Target: peptidase M15 from Moraxella, possibly a single domain of it: MNNVKLSNNFWLSELTVSQTAARHGIDNTPSTAELNNLKESCENLWQPVREILGKPMLISSGYRSPTVNARVGGSRTSAHCYGYAIDFTCPSFGTPAEIARFLSKELPKRGILYDQIIMEFGRWVHLSYKAPDGRQRKMIFDIT

Starting minibinder: QREFTEIQRRVIRSVRRNLREQGQEDELAFMEEAIEELATDEEFRALEDPSDIRNAVLDLLEELARRQ

The predicted pose of the binder on its target:
Amino acid sequence: MNNVKLSNNFWLSELTVSQTAARHGIDNTPSTAELNNLKESCENLWQPVREILGKPMLISSGYRSPTVNARVGGSRTSAHCYGYAIDFTCPSFGTPAEIARFLSKELPKRGILYDQIIMEFGRWVHLSYKAPDGRQRKMIFDIT
Amino acid sequence: QREFTEIQRRVIRSVRRNLREQGQEDELAFMEEAIEELATDEEFRALEDPSDIRNAVLDLLEELARRQ
């Protein structure tokens, strides 16, 4: 799969990163449908968020193929499987809790649509553009 | 009697707390019914990723509220 630039700051390789796939030799290539969803999510959410934070986002999980998703215990309907979700940190900006709180206030002010901003265990932020059914619920949760 | 994993319990507890803090009383009212249904749901019991667990809980709560 050729590495494709999806926006000013995001390449397909960053959005398909998977240590599980690398460790087990699993192909984590999105289909055309998921690639289009990654492009849409990147253009409408992740790139704007990158610009708002002003610092590099370190993605630990983005697109997950069905095989990768099964290996990490994910749901068959995970937004990661659709190309709608990333898990990331931004250490140069702040903690996951600070990032989630900041984005929950800033995204509405700028009219930026999203489905979920979730701080997970104080260790990362889950940021999704759409639910698998296309909803953009603007859900904000902290999982502790 | 089936037991949730620790990760599942932490996510369930966090969802309940967030709904309470946000004043989402309709979804919160269905929390006990959702927990009972999830306890016997083999697909849910197999979930390990916190995001997927959270979504499964929230999706079920939304569905239960809609059945009204």

All structures and outcomes here are model predictions, and none has been tested by experiment.

## Mutant 1

Is the starting design, our first template, improved by S14P/L47Y/D52T?

Prediction: It appears not; binding worsens greatly, and no reliable complex emerges. In the template, helix 1 residue S14 touches the target's I143 and hydrogen-bonds to the T144 backbone, while loop residue L47 rests on target S75. D52, in helix 4, pairs with target R64 and hydrogen-bonds to S75 and S78. Proline may disrupt the helix and threonine lacks aspartate's charge, but the effects cannot be separated.

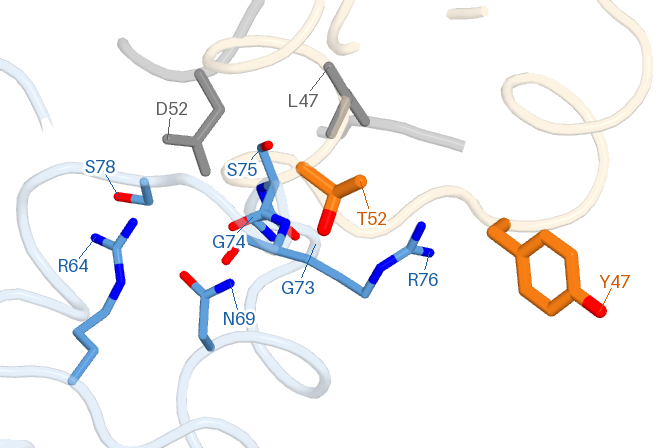
D52T and L47Y, laid onto the template's pose near target R64, S75 and S78, with old side chains gray, new ones orange and target residues blue. Here and below, any dashes link polar atoms that lie close in one sampled model; the description keeps to bonds found in a majority of the models.

## Mutant 2

Does the D49Y/E62A mutant hold on to the target more tightly?

Prediction: Seemingly not; its grip loosens. Binder loop residue D49 has a salt bridge to target R64 and a backbone hydrogen bond to G73. Tyrosine gives these up, instead lying against R64 and hydrogen-bonding to D87. In helix 4, E62A removes a salt bridge to target R135. The lost charge pairs probably outweigh tyrosine's new contacts.

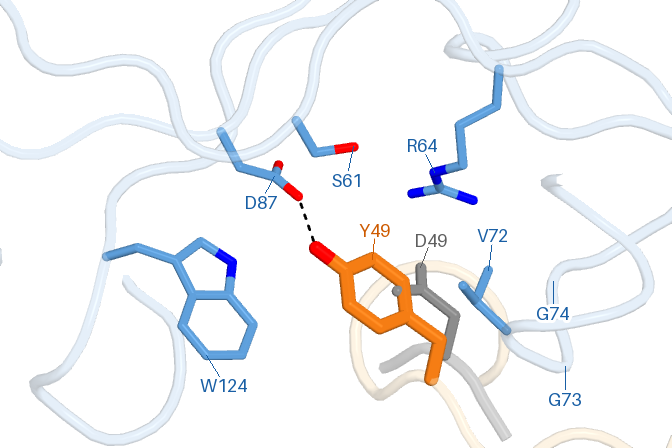
D49Y beside target R64, G73 and D87.

## Mutant 3

True or false: the E43I/E48K/E62D mutant binds less tightly than the template does.

Prediction: True, it binds less tightly. E43I, in helix 3, removes a salt bridge to target R76. Loop mutation E48K preserves the backbone hydrogen bond to target G73, and E62D still pairs with R135. The missing R76 bridge is the likeliest cause, though reversing the charge at 48 could contribute.

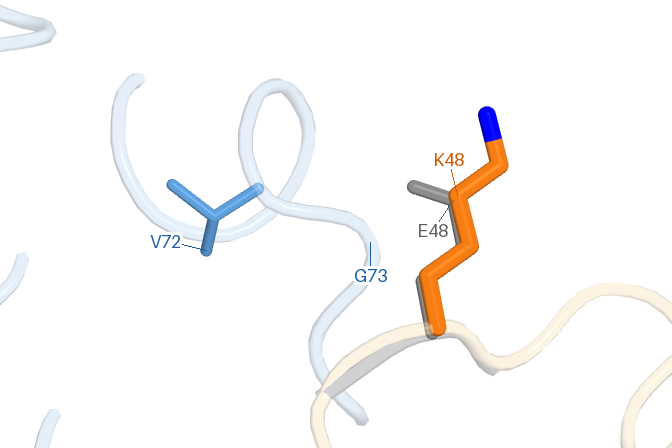
E48K next to target V72 and G73.

## Mutant 4

Is the E43K/D49N mutant an improvement over the template?

Prediction: No, it is a large step backward, with no trustworthy binding pose. The template's E43 and D49 pair with target R76 and R64, respectively. Lysine brings a repelling charge and asparagine a neutral amide, which suggests that this arginine-bearing surface prefers acidic partners.

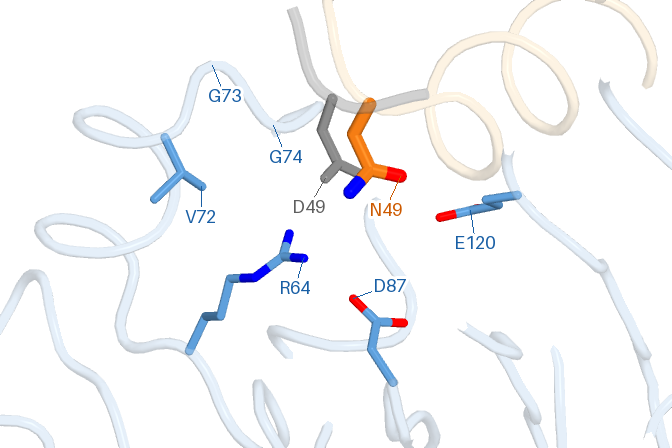
D49N near target R64, G73 and D87.

## Mutant 5

Does R17W/E62M do anything to binding at all?

Prediction: Yes, it weakens it severely, and the binder cannot be placed with confidence. R17, in helix 1, forms a salt bridge with target D142 and hydrogen-bonds to its backbone and to T144. Bulky, uncharged tryptophan is unlikely to reproduce that network, and methionine at 62 cannot form a salt bridge with target R135.

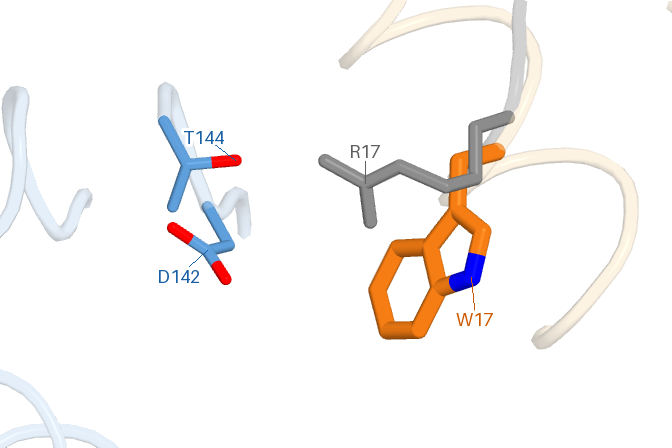
R17W alongside target D142 and T144.

## Mutant 6

Is P50A/L58V bad news for binding?

Prediction: No, it is very good news, and this mutant becomes the template. At the start of helix 4, P50 lies against target F121 and W124; alanine contacts F121 and I143 instead. Further along, valine only grazes target M139 and F141, where leucine packed.

Elsewhere, binder V11 gains contact with target I143, while binder R54 loses Q116 and I118, and E62 loses its R135 bridge. Smaller side chains may let the helices settle differently on the hydrophobic surface, but neither mutation is tested alone.

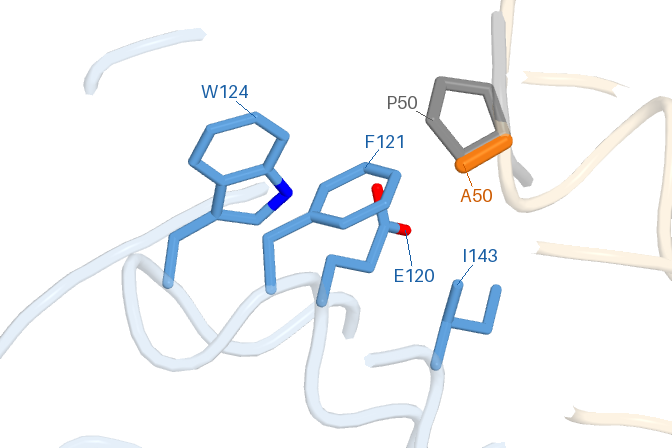
P50A among target F121, W124 and I143.

## Mutant 7

Is the binder improved by A50R/R54Q?

Prediction: It appears not; binding worsens sharply, leaving no credible pose. In the template, A50 sits against target F121 and I143, and R54, a turn along helix 4, lies on M139 and F141. A long, charged arginine may not fit at 50, and glutamine offers the hydrophobic patch little.

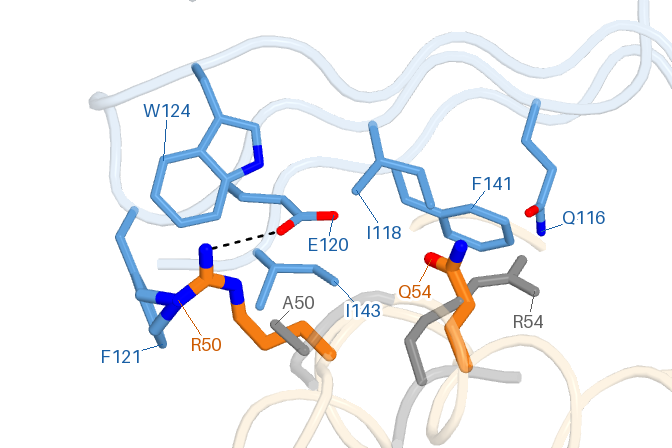
A50R and R54Q near target F121, F141 and I143.

## Mutant 8

Does the N55T/R67E mutant grip the target more tightly?

Prediction: Seemingly not; its hold slackens. Threonine at 55, in helix 4, keeps asparagine's hydrogen bond to target Q116, and position 67 makes no lasting contact either way. Binder R17 loses its bond to the target's D142 backbone, yet binder D52 and E62 regain salt bridges. These mixed changes do not clearly explain the decline.

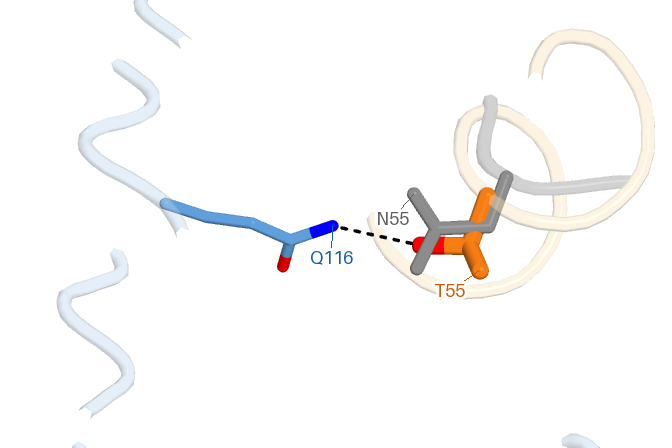
N55T beside target Q116.

## Mutant 9

True or false: the L28A/R54L/D59E mutant binds less tightly than the template does.

Prediction: False; it binds more tightly and becomes the new template. Where R54 lay on target M139 and F141, leucine nestles against I118, F141 and I143. D59, also in helix 4, hardly reaches target R137, but the longer glutamate forms a salt bridge with it. Position 28, in helix 2, stays off the interface.

Binder L19 and V58 also gain packing on target F141 and M139, respectively. Better hydrophobic matching and the new charge pair are both plausible contributors.

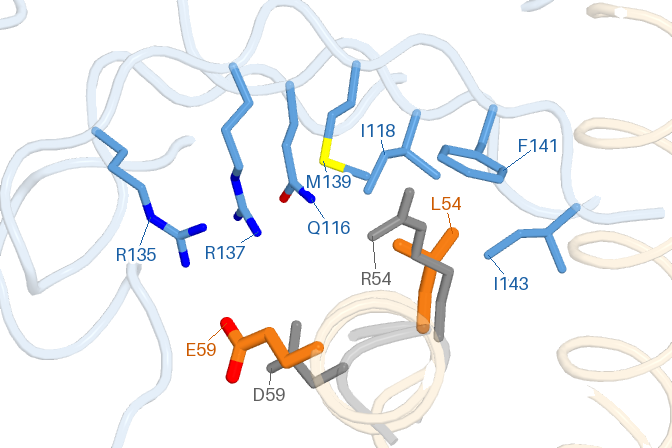
R54L and D59E with target I118, R137, F141 and I143.

## Mutant 10

Is the T5S/A29G/S51A mutant an improvement over the template?

Prediction: No, it is on par, so the template stays. Positions 5, in a loop, and 29, in helix 2, have no stable contact with the target. At 51, in helix 4, alanine touches target H126 as serine does, suggesting that the hydroxyl is dispensable.

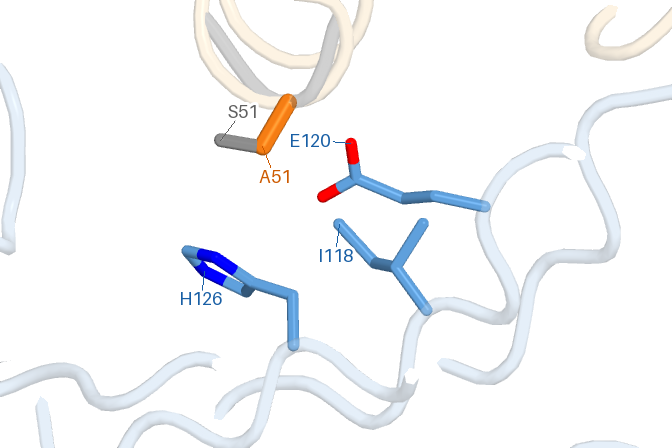
S51A near target E120 and H126.

## Mutant 11

Does T5S/V58M/E59D do anything to binding at all?

Prediction: Not really, it is about neutral. Methionine at 58 covers target M139 and F141, as valine does. The shorter aspartate at 59 switches its salt bridge from target R137 to R135, and position 5 remains uninvolved. These helix 4 sites seem to tolerate size changes that preserve their chemistry.

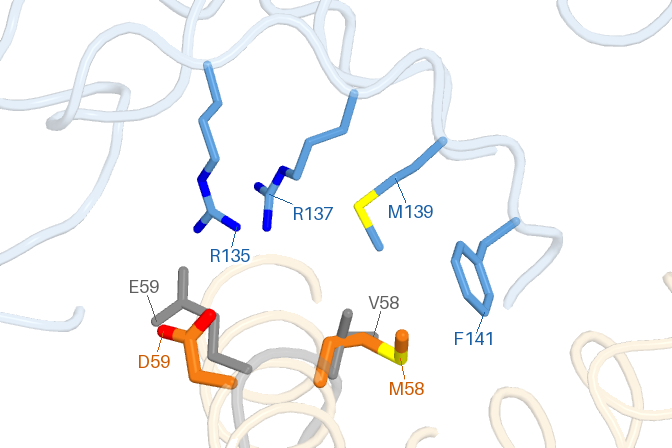
V58M and E59D facing target R135, R137, M139 and F141.

## Mutant 12

Is E37R/V58M/R67E bad news for binding?

Prediction: No, it is neither good nor bad. The charge reversals at 37, in helix 2, and 67, near the binder's end, make no persistent target contact. Methionine again matches valine's packing on target M139 and F141. The tolerance of R67E here points toward N55T as the cost in mutant 8, although the templates differ.

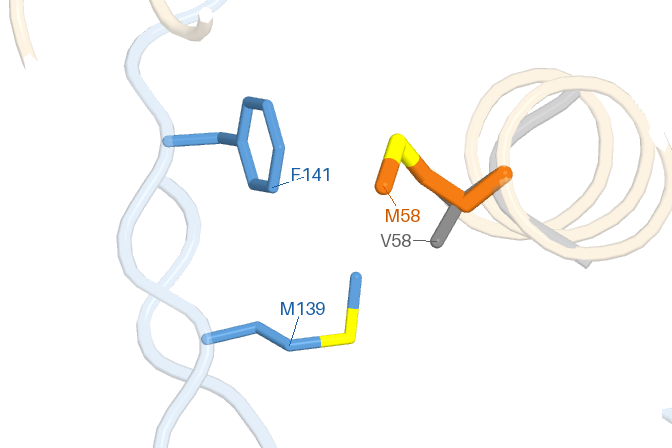
V58M against target M139 and F141.

## Mutant 13

Is the binder improved by R10N/V11M/N55L?

Prediction: It appears not; binding worsens considerably. In helix 1, R10 lies on target F121 and hydrogen-bonds to the T144 backbone, whereas the shorter asparagine only brushes T144. Methionine at 11 retains valine's contact with target I143. Leucine at 55 cannot make asparagine's hydrogen bonds to target Q116 and R137.

Binder S14 and R17 also lose their bonds to T144, so polar anchoring appears to suffer on both helices.

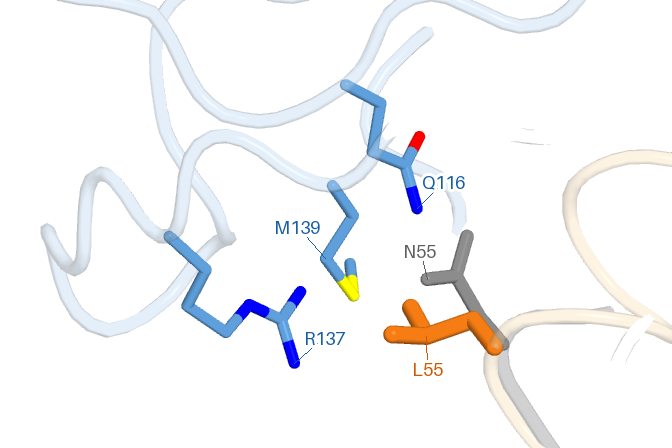
N55L near target Q116, R137 and M139.

## Mutant 14

Does the E37R/S51A mutant hold on to the target more tightly?

Prediction: Seemingly not; its grip stays similar. Position 37 is again out of contact, and alanine at 51 maintains serine's packing on target H126. As in mutant 10, a methyl group seems sufficient there.

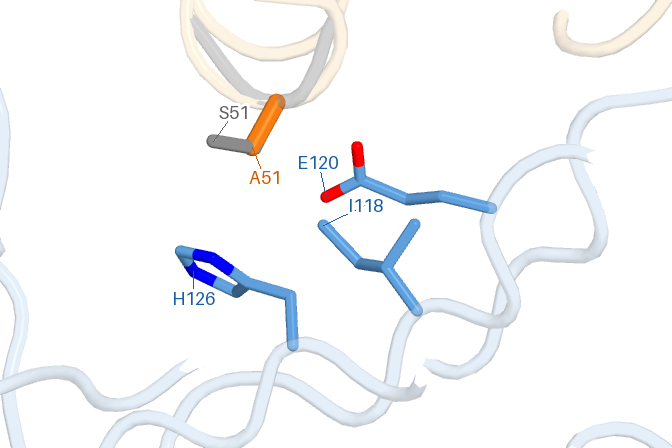
S51A with target I118, E120 and H126.

## Mutant 15

True or false: the R10Q/S51G mutant binds less tightly than the template does.

Prediction: True, its binding is weaker. Glutamine at 10 still lies on target F121 but lacks arginine's hydrogen bond to the T144 backbone. Glycine at 51 loses the packing on target H126 and may also make helix 4 less stable. Either change could account for the decline.

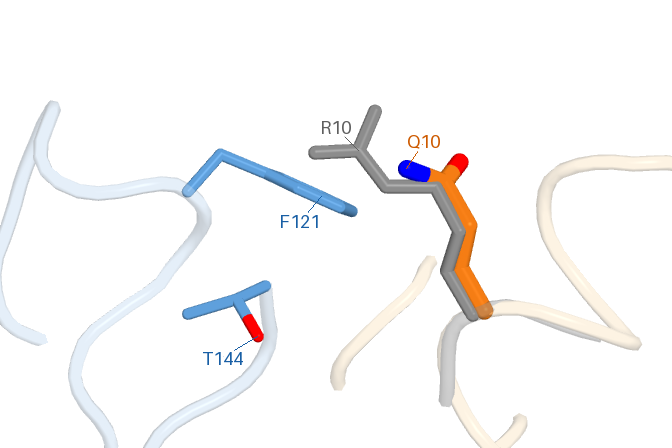
R10Q beside target F121 and T144.

## Mutant 16

Is the I7N/L54I mutant an improvement over the template?

Prediction: No, it is a major step backward. In helix 1, I7 skims target F121, and asparagine sits closer against it. Isoleucine at 54 meets target I118, F141 and I143, just as leucine does, while binder D49 moves near the like-charged target E120.

The contacts do not readily explain so large a drop. A polar group against F121, or isoleucine's branching next to the helix backbone, may be responsible.

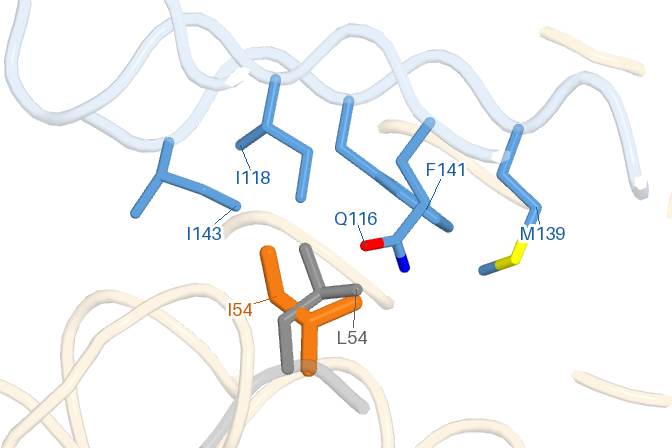
L54I among target I118, F141 and I143.

## Mutant 17

Does D49Y/A50L/E62D do anything to binding at all?

Prediction: Yes, it weakens it greatly. Tyrosine at 49 hydrogen-bonds to target R64 and D87 and keeps the backbone bond to G73, but forfeits the R64 salt bridge. Leucine at 50 extends alanine's F121 contact to target E120 and W124, while binder V11 loses I143. Aspartate at 62 gives up a marginal contact with target R135.

Despite the added contacts, extra bulk at 49 and 50 may push the binder out of its preferred position.

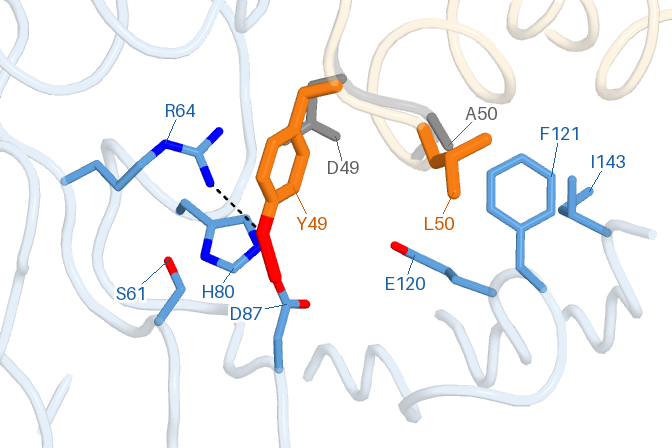
D49Y and A50L near target R64, D87, E120 and F121.

## What the target favors

The best design is mutant 9, which carries L28A/P50A/R54L/L58V/D59E. It is predicted to bind far better than the starting design, with a confidently modelled interface.

Final sequence: QREFTEIQRRVIRSVRRNLREQGQEDEAAFMEEAIEELATDEEFRALEDASDILNAVVELLEELARRQ

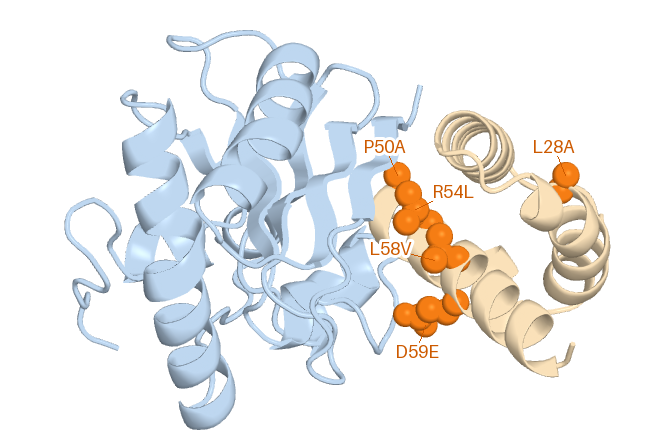
The final complex, with the target pale blue, the binder pale orange and side chains that differ from the start as orange spheres.

The predictions favor nonpolar side chains over the target's I118, F121, M139, F141 and I143. Binder V11, V15 and L19 supply them from helix 1. Helix 4 adds a small alanine at 50, leucine at 54, and valine or methionine at 58. Serine or alanine suits 51, against target H126.

Around this patch, the modelled interface relies on polar partners. Binder R10, S14, R17, N18 and Q22 hydrogen-bond along the target's I140 to T144 stretch, and N55 engages target Q116 and R137. Acids at binder positions 43, 49 and 59 pair with target R76, R64 and R137, while binder E48, D49 and D52 hold the target's G73 to S78 loop.

The predictions argue against bulk at 49 or 50, removing the acids at 43, 49 or 52, and replacing R10, R17 or N55. Proline at 14, glycine at 51, and I7N/L54I also appear only in mutants predicted to bind worse. Because every mutant combines several mutations, each of these position-by-position preferences remains an inference.